The target is a fatty acid degradation enzyme from Succinimonas, or possibly one domain of it.

Target sequence: MKKFPDILKTVKSSRELKLILNIGKDLAWFEGHFPEMAILPGMVAVFWTEEYLRIYFAPNAAIKSVDNVRFMHPIFPDSVVELDIAISPETKTLHFKFCDPDSPDIWIYSSGVLRVV

Starting minibinder sequence: MSKEIEVTALELLELIAGSNQILSIEEDEEGKYFLVTIRSDDGEIRLRVKREPDESVSDFVKRLPTLAMENPDILAAR

Predicted structure:
């Protein structure tokens, strides 16, 4: 069962990551959520963000707590979305934003802050 | 404390589905529960969910969408 989207593009610096993701309809997360309309569960965004934190920045990092996550628009199958991650090692925080790559400051799917260890 | 409602993870999924904002998820001081605060139209809802053995917040974050995937009838028609 496929649980991670395809990464179409990666832009990375020491503290920032931008991923362009293809949210394929074949992802396991769309099964049953919801029968009338397939929508990516909001908490999957947090799960993916943690994994990319490990892959791109800190292999041993983990979420200690979740702070102020907002879900503003649903993500549908076969969407192309942007994930922006900014880390601050000094405060042990990560800011994430899922957004429309063509309008990243206007159409935001979800965003939040994670405390990490 | 007086405002916390204990729920199962499945019940939490239903409450999160009706919410636009998770204010916090954290482990309680004794490590027995995850404390979840969500925002609804009528204010904050403070919840606690029993931790499974040795479960981290990371494990919990993965468990919730996994339960949604495994239990499609819980979220349907609600």
């Amino acid at each position: 069962m496929k649980k991670f989207p395809d990464i179409l593009k990666t832009v990375k610096s020491s503290r920032e990551l931008k991923l362009i993701l293809n949210i394929g309809k074949d992802l396991a997360w769309f099964e049953g959520h919801f029968p009338e309309m397939a929508i990516l569960p909001g908490m999957v965004a947090v799960f993916w963000t943690e994994e990319y934190l490990r892959i791109y920045f800190a292999p041993n990092a983990a979420i200690k707590s979740v702070d102020n996550v907002r879900f503003m628009h649903p993500i549908f199958p076969d969407s192309v979305v942007e994930l922006d991650i900014a880390i601050s090692p000094e405060t042990k925080t990560l800011h994430f934003k899922f957004c429309d790559p063509d309008s990243p400051d206007i159409w935001i799917y979800s965003s939040g802050v994670l405390r990490v260890v | 404390m007086s405002k916390e409602i204990e729920v199962t993870a499945l019940e939490l999924l239903e409450l999160i589905a009706g919410s636009n904002q998770i204010l916090s998820i954290e482990e309680d001081e004794e490590g027995k529960y995850f404390l979840v605060t969500i925002r609804s139209d009528d204010g904050e809802i403070r919840l606690r969910v029993k931790r499974e053995p040795d479960e981290s917040v990371s494990d919990f974050v993965k468990r919730l969408p996994t339960l949604a995937m495994e239990n499609p009838d819980i979220l349907a028609a609600r």

All structures and binding outcomes here are computational predictions, not measurements.

What does P72M do in the binder's third helix? The design is about level with the starting sequence in predicted binding. Pro72 rests against the target's Gly32, and methionine touches neighboring His33 instead, apparently an even trade. The starting sequence remains the parent, the best design so far and the one that receives the next mutation.

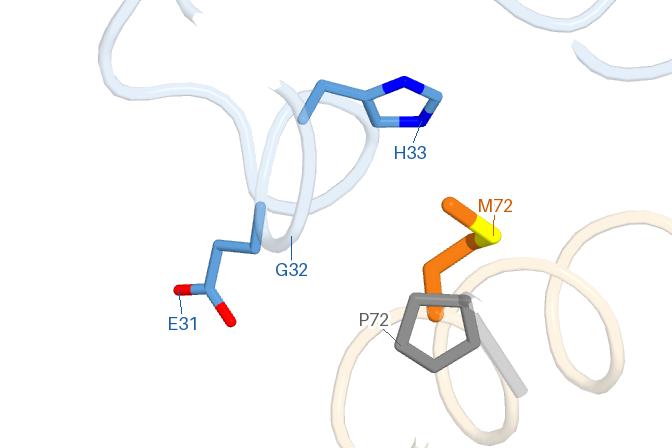
P72M beside the target's Glu31, Gly32 and His33, with the old side chain in gray, the new one in orange and target residues in blue. Dashes in these pictures mark polar contacts in a single prediction; only those that persist from model to model count as bonds in the text.

How does A76V, further along that helix, fare? Predicted binding is essentially unchanged. Ala76 has no lasting contact with the target, while the larger valine reaches the target's Pro35. That nonpolar contact on a loop seems to add little, and the mutation is not kept.

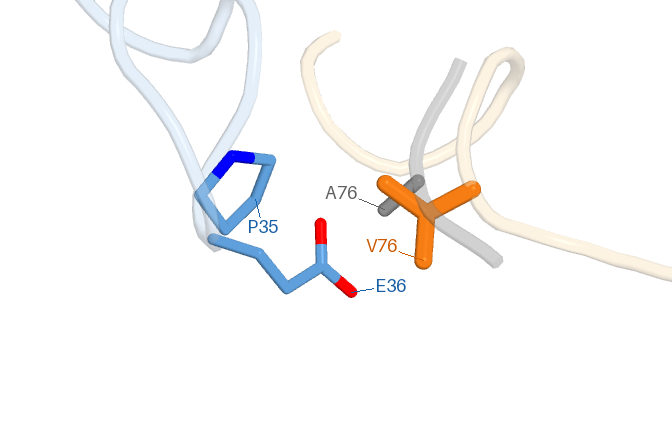
A76V with the target's Pro35 and Glu36.

What happens with I25V in the binder's first strand? This design is a far poorer predicted binder and is dropped. Ile25 forms a backbone hydrogen bond with the target's Val66 and lays its side chain against the same residue. With valine, the binder can no longer be placed reliably on the target. Valine suits strands and is just one carbon smaller, so isoleucine's extra reach may matter, though there is no dependable structure to show it.

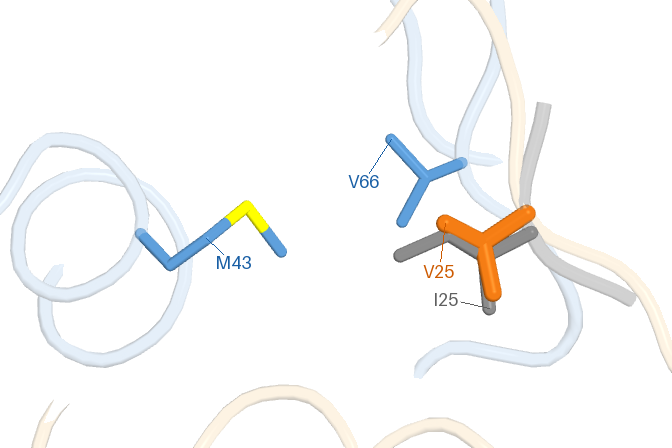
I25V with the target's Met43 and Val66.

And V61Y, in the second helix? It is a much poorer predicted binder than the parent and is discarded. Val61 sits against a hydrophobic patch formed by the target's Met43, Val46 and Phe47. The tyrosine design has no trustworthy bound arrangement, plausibly because a large ring with a polar tip cannot fit where valine does.

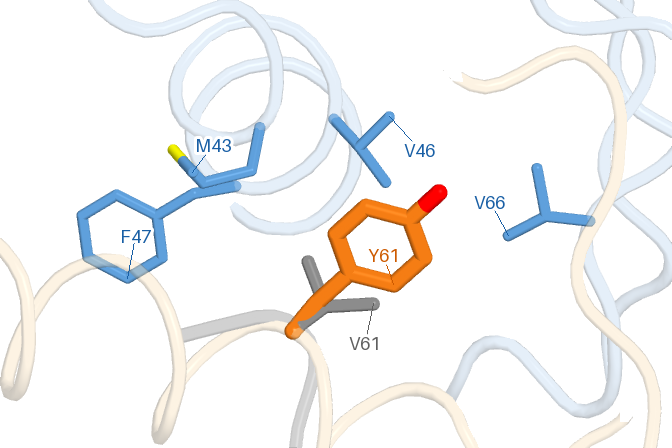
V61Y with the target's Met43, Val46, Phe47 and Val66.

What comes of A17E in the first helix? The result is a better predicted binder, and it becomes the parent. Ala17 makes no steady contact, whereas glutamate is long enough to form a hydrogen bond with the target's His33. The gain probably comes from giving an idle position a hydrogen bond acceptor within reach of the target's loop.

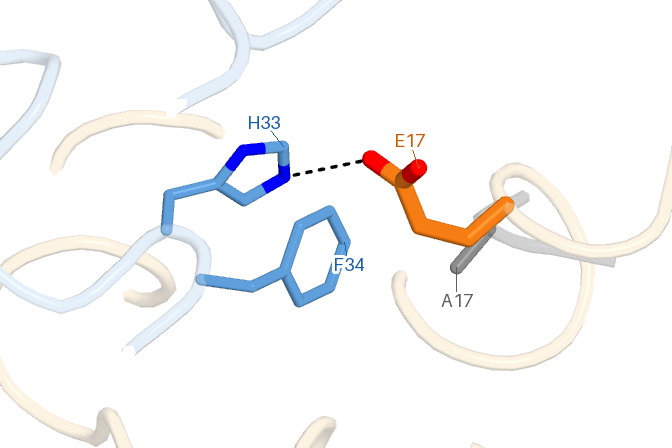
A17E with the target's His33 and Phe34.

How do T37H and P65L behave together? T37H/P65L is a better predicted binder, and both mutations carry forward. Position 37, in the binder's second strand, has no steady target contact as either residue. In the second helix, Pro65 touches the target's Trp29, Pro41, Met43 and Val44. Leucine gives up Pro41 but reaches Phe47, and it restores the backbone NH that proline denies a helix.

Nearby, the binder's Ile22 gains the target's Met43 as the binder's Leu64 loses it, and the binder's Arg39 comes close to the target's like-charged Arg70. Leucine's fit to the hydrophobic surface is an appealing explanation, but neither mutation is tested alone.

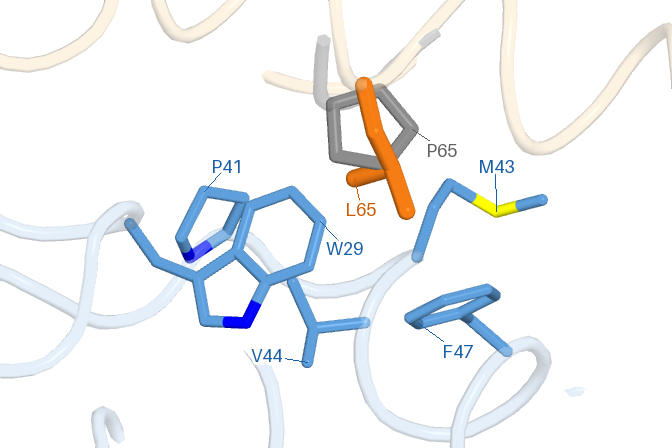
P65L with the target's Trp29, Pro41, Met43, Val44 and Phe47.

What about S58D/K62R, both in the second helix? Predicted binding stays about the same, so the parent stands. Ser58 donates a hydrogen bond to the target's Glu50. Aspartate forms a salt bridge with the target's Arg54 but puts a negative charge beside Glu50. Arg62 keeps the lysine's contact with the target's Phe47 and forms a salt bridge with Glu50, yet lies near Arg54. Each new residue meets both an opposite and a like charge, and the effects may cancel.

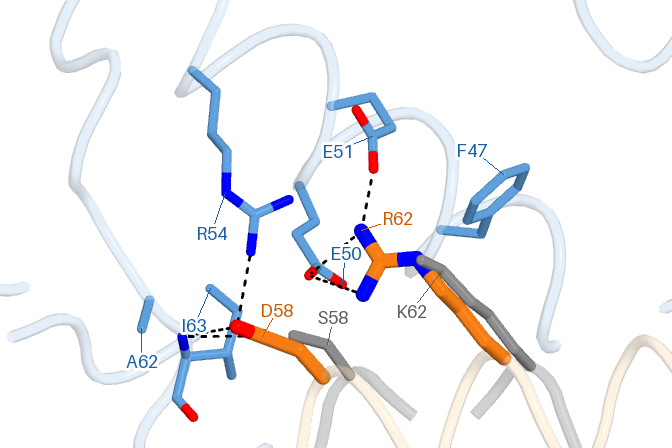
S58D/K62R with the target's Phe47, Glu50, Arg54 and Ile63.

What does I22E do in the first strand? It is neither a better nor a poorer predicted binder, and is not kept. Ile22 touches the target's Met43 and Phe71, and its backbone pairs with Asn68 and Val69. Glutamate instead hydrogen bonds to Asn68 and lies against Arg70. The strand appears to slip by one residue: the binder's Leu23 takes over the contacts with Met43 and Val69, and its Gln21 pairs with Phe71. That rearrangement may make up for the missing isoleucine.

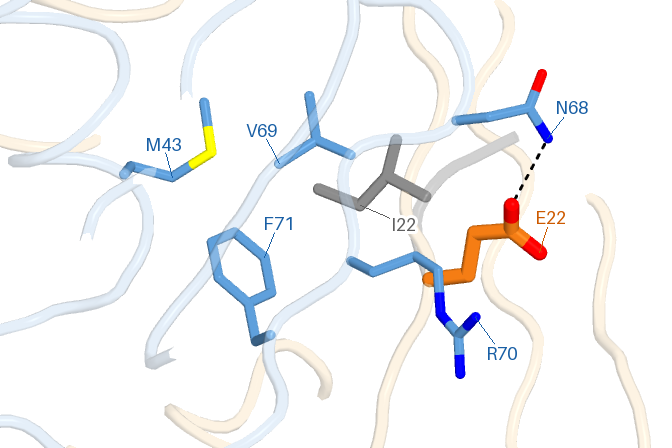
I22E with the target's Met43, Asn68, Val69, Arg70 and Phe71.

How does I22K compare with the same parent? It is a poorer predicted binder and is set aside. The binder's Leu23 again steps in, here meeting the target's Met43, Val69 and Phe71, while Lys22 ends up against the target's Arg70. Since glutamate is tolerated beside that arginine, repulsion between positive charges is a likely cause, though lysine also lacks glutamate's hydrogen bond to Asn68.

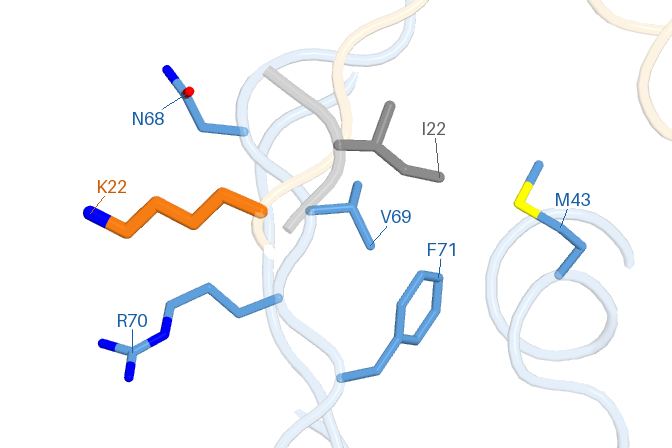
I22K with the target's Met43, Asn68, Val69, Arg70 and Phe71.

What follows from E26P, further down the strand? The design roughly matches the parent in predicted binding and is not adopted. Glu26 only grazes the target's Ser65, and proline just brushes Ser65 and Val66. The binder's Gln21 and Ile22 shift their contacts along the target strand, but position 26 itself seems too peripheral to matter much.

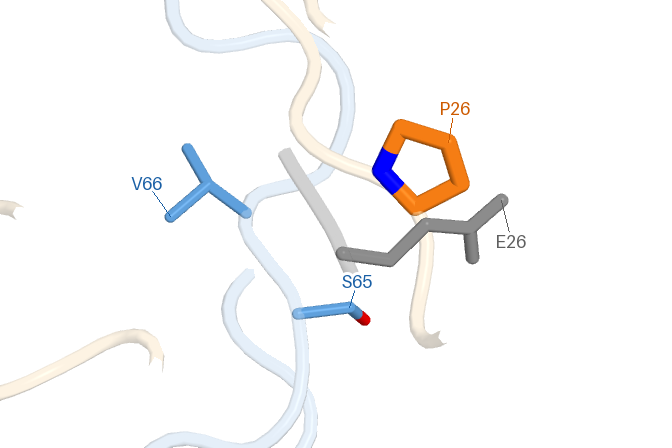
E26P with the target's Ser65 and Val66.

How does K62V/M69S fare in the second helix? This pair gives a poorer predicted binder and is dropped. Valine preserves Lys62's contact with the target's Phe47. Met69, however, lies against the target's Trp29, and the small, polar serine hardly reaches Trp29 or Glu31. Uncovering the tryptophan could explain the loss, although valine's weak preference for helices could also contribute.

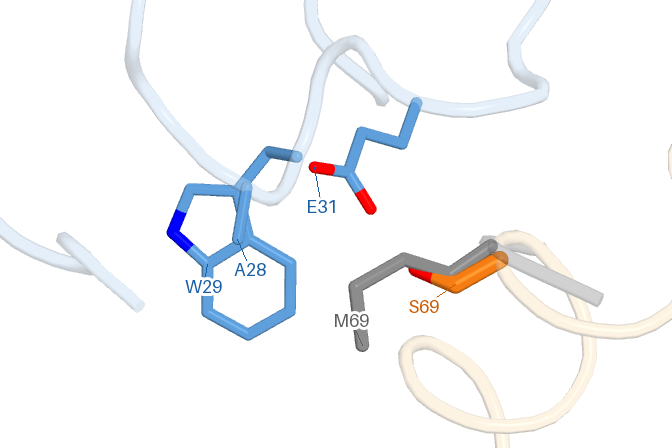
M69S with the target's Ala28, Trp29 and Glu31.

What about V61I/M69L in the same helix? It is a better predicted binder and becomes the parent. Val61 touches the target's Met43 and Val46, while isoleucine retains only Met43. Leu69 keeps methionine's contact with the target's Trp29 and adds Ala28. The binder's Glu17 also gains a hydrogen bond to the backbone of the target's Met43, while its Ile22 loses touch with that residue. Both mutations keep the helix face aliphatic and may refine its fit, but their shares of the gain cannot be separated.

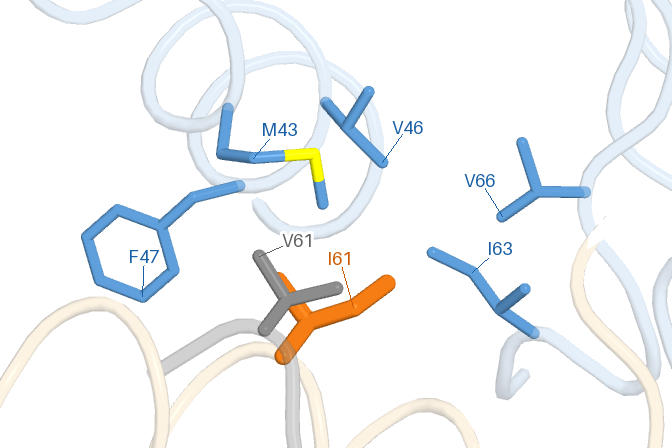
V61I with the target's Met43, Val46, Phe47, Ile63 and Val66.

What does N20Q do in the first strand? Predicted binding holds steady, and the parent is retained. Asparagine and glutamine make the same backbone hydrogen bond to the target's Phe71. A contact made through the main chain has little reason to respond to a slightly longer side chain.

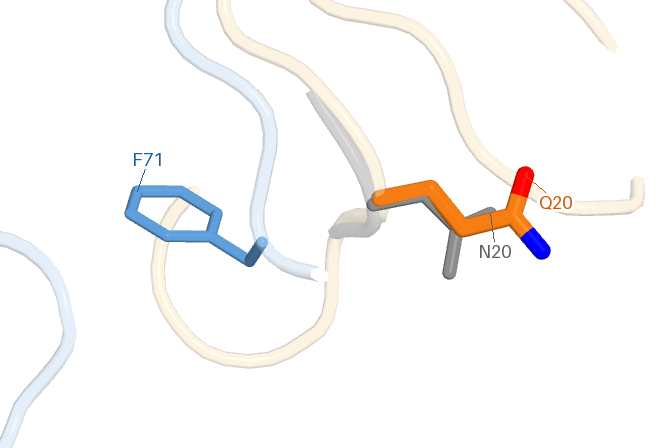
N20Q with the target's Phe71.

How does E17L/I22N turn out? The design is a poorer predicted binder and is not kept. In this parent, Glu17 lies against the target's Pro41 and hydrogen bonds to the backbone of Gly42 and Met43, where a helix begins and NH groups are typically free. Leucine's side chain cannot accept such bonds and makes no steady contact.

Asn22, like glutamate earlier, turns to the target's Asn68 and Arg70, leaving Val69 and Phe71 to the binder's Leu23. A similar shift is tolerated in I22E, which casts suspicion on the loss of Glu17, but this design does not isolate it.

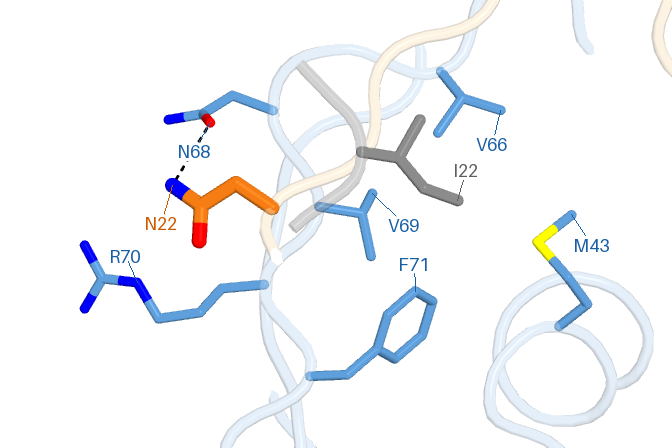
I22N with the target's Met43, Asn68, Val69, Arg70 and Phe71.

What happens with Q21E/L23K in the first strand? It is on a par with the parent as a predicted binder and goes no further. Gln21 hydrogen bonds to the target's Asn68 and Arg70, whereas glutamate only rests against Arg70. Leu23's backbone bond to Asn68 is also lost, with lysine skimming the target's Val66, Asp67 and Asn68. The contacts do not explain why these losses cost so little.

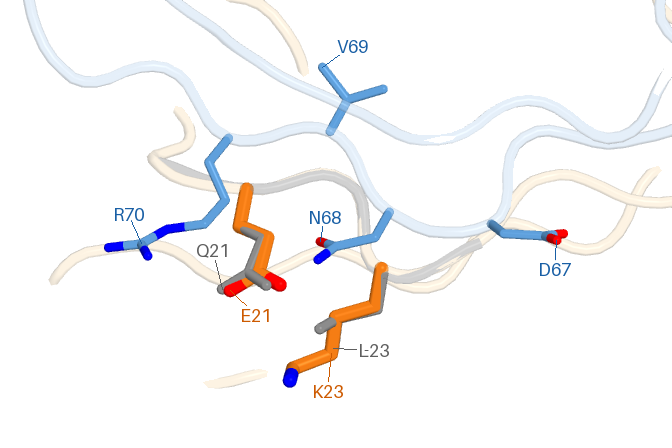
Q21E/L23K with the target's Asp67, Asn68, Val69 and Arg70.

And T66D/A76Q, in the second and third helices? Predicted binding is much the same, so neither is kept. Thr66 has no steady contact, and aspartate only just reaches the target's Lys3. Ala76 grazes the target's His33, while glutamine hydrogen bonds to it and touches Met37. As with A76V, added contact at this edge brings no clear benefit.

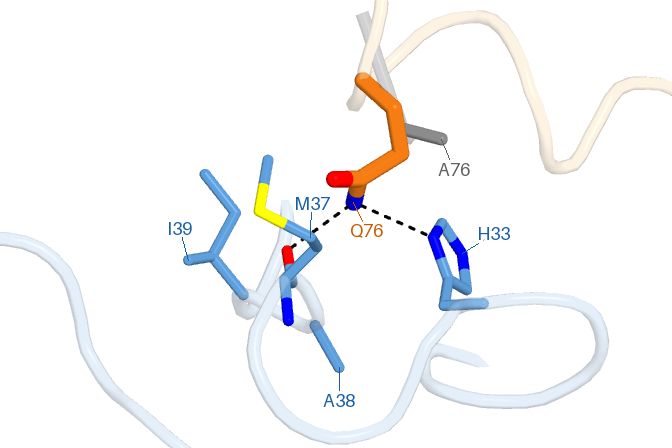
A76Q with the target's His33, Met37, Ala38 and Ile39.

What does Q21E do when paired with L75V? The design is a comparable predicted binder, and the parent stays. Glu21 retains contact with the target's Arg70 and a hydrogen bond to Asn68, but loses the one to Arg70. In the third helix, Leu75 touches the target's His33 and Pro41. Valine keeps Pro41, adds Ile39 and makes a backbone hydrogen bond to His33, while the binder's Ala77 pairs with the target's Met37. This end of the binder seems able to settle in several similarly favorable ways.

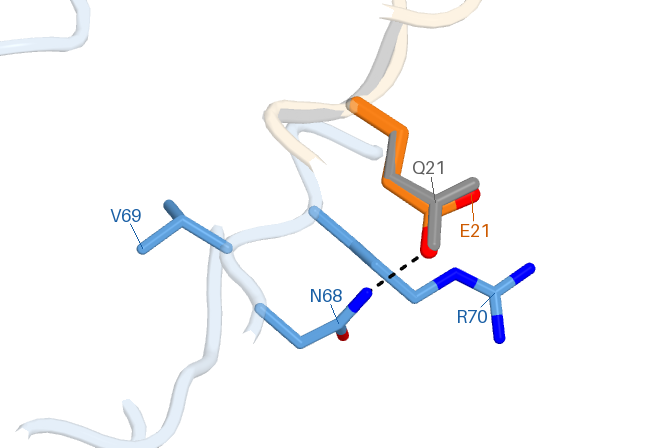
Q21E with the target's Asn68, Val69 and Arg70.

The best design overall carries A17E/T37H/V61I/P65L/M69L. It is a far better predicted binder than the starting sequence, and its interface is modelled with confidence.

Final sequence: MSKEIEVTALELLELIEGSNQILSIEEDEEGKYFLVHIRSDDGEIRLRVKREPDESVSDFIKRLLTLALENPDILAAR

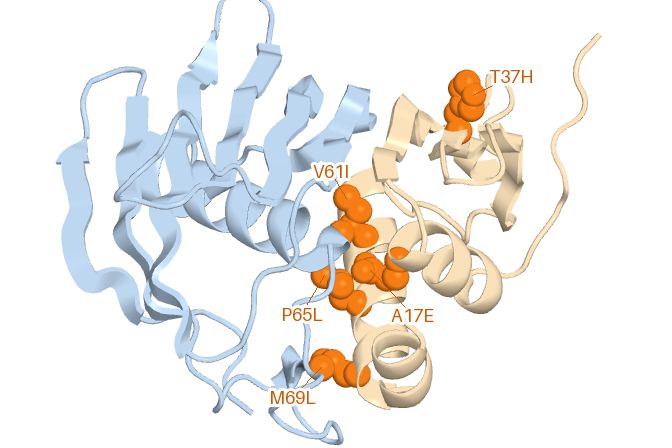
The final complex, with the target in pale blue, the binder in pale orange and side chains that differ from the start as orange spheres.

The predictions favor a binder whose strand, from position 20 to 25, pairs through its backbone with the target's strand from Val66 to Phe71. Isoleucine at 25 looks especially important, and position 22 can be isoleucine near the target's Phe71 or glutamate beside its Arg70. Alongside the strand, they favor a helix with medium-sized aliphatic side chains: Ile61 against the target's Met43, Leu65 over Trp29, Met43, Val44 and Phe47, and Leu69 against Ala28 and Trp29. The favored polar anchor is the binder's Glu17, which accepts hydrogen bonds from the target's backbone at Gly42 and Met43 in the final model.

The predictions argue against shortening the binder's Ile25, placing a bulky aromatic at 61 or putting lysine at 22. On the weaker evidence of paired mutations, they also disfavor a small polar residue at 69 and a hydrophobic one at 17. Extra contacts from the third helix, and salt bridges that bring like charges together near the target's Glu50 and Arg54, offer no clear predicted gain.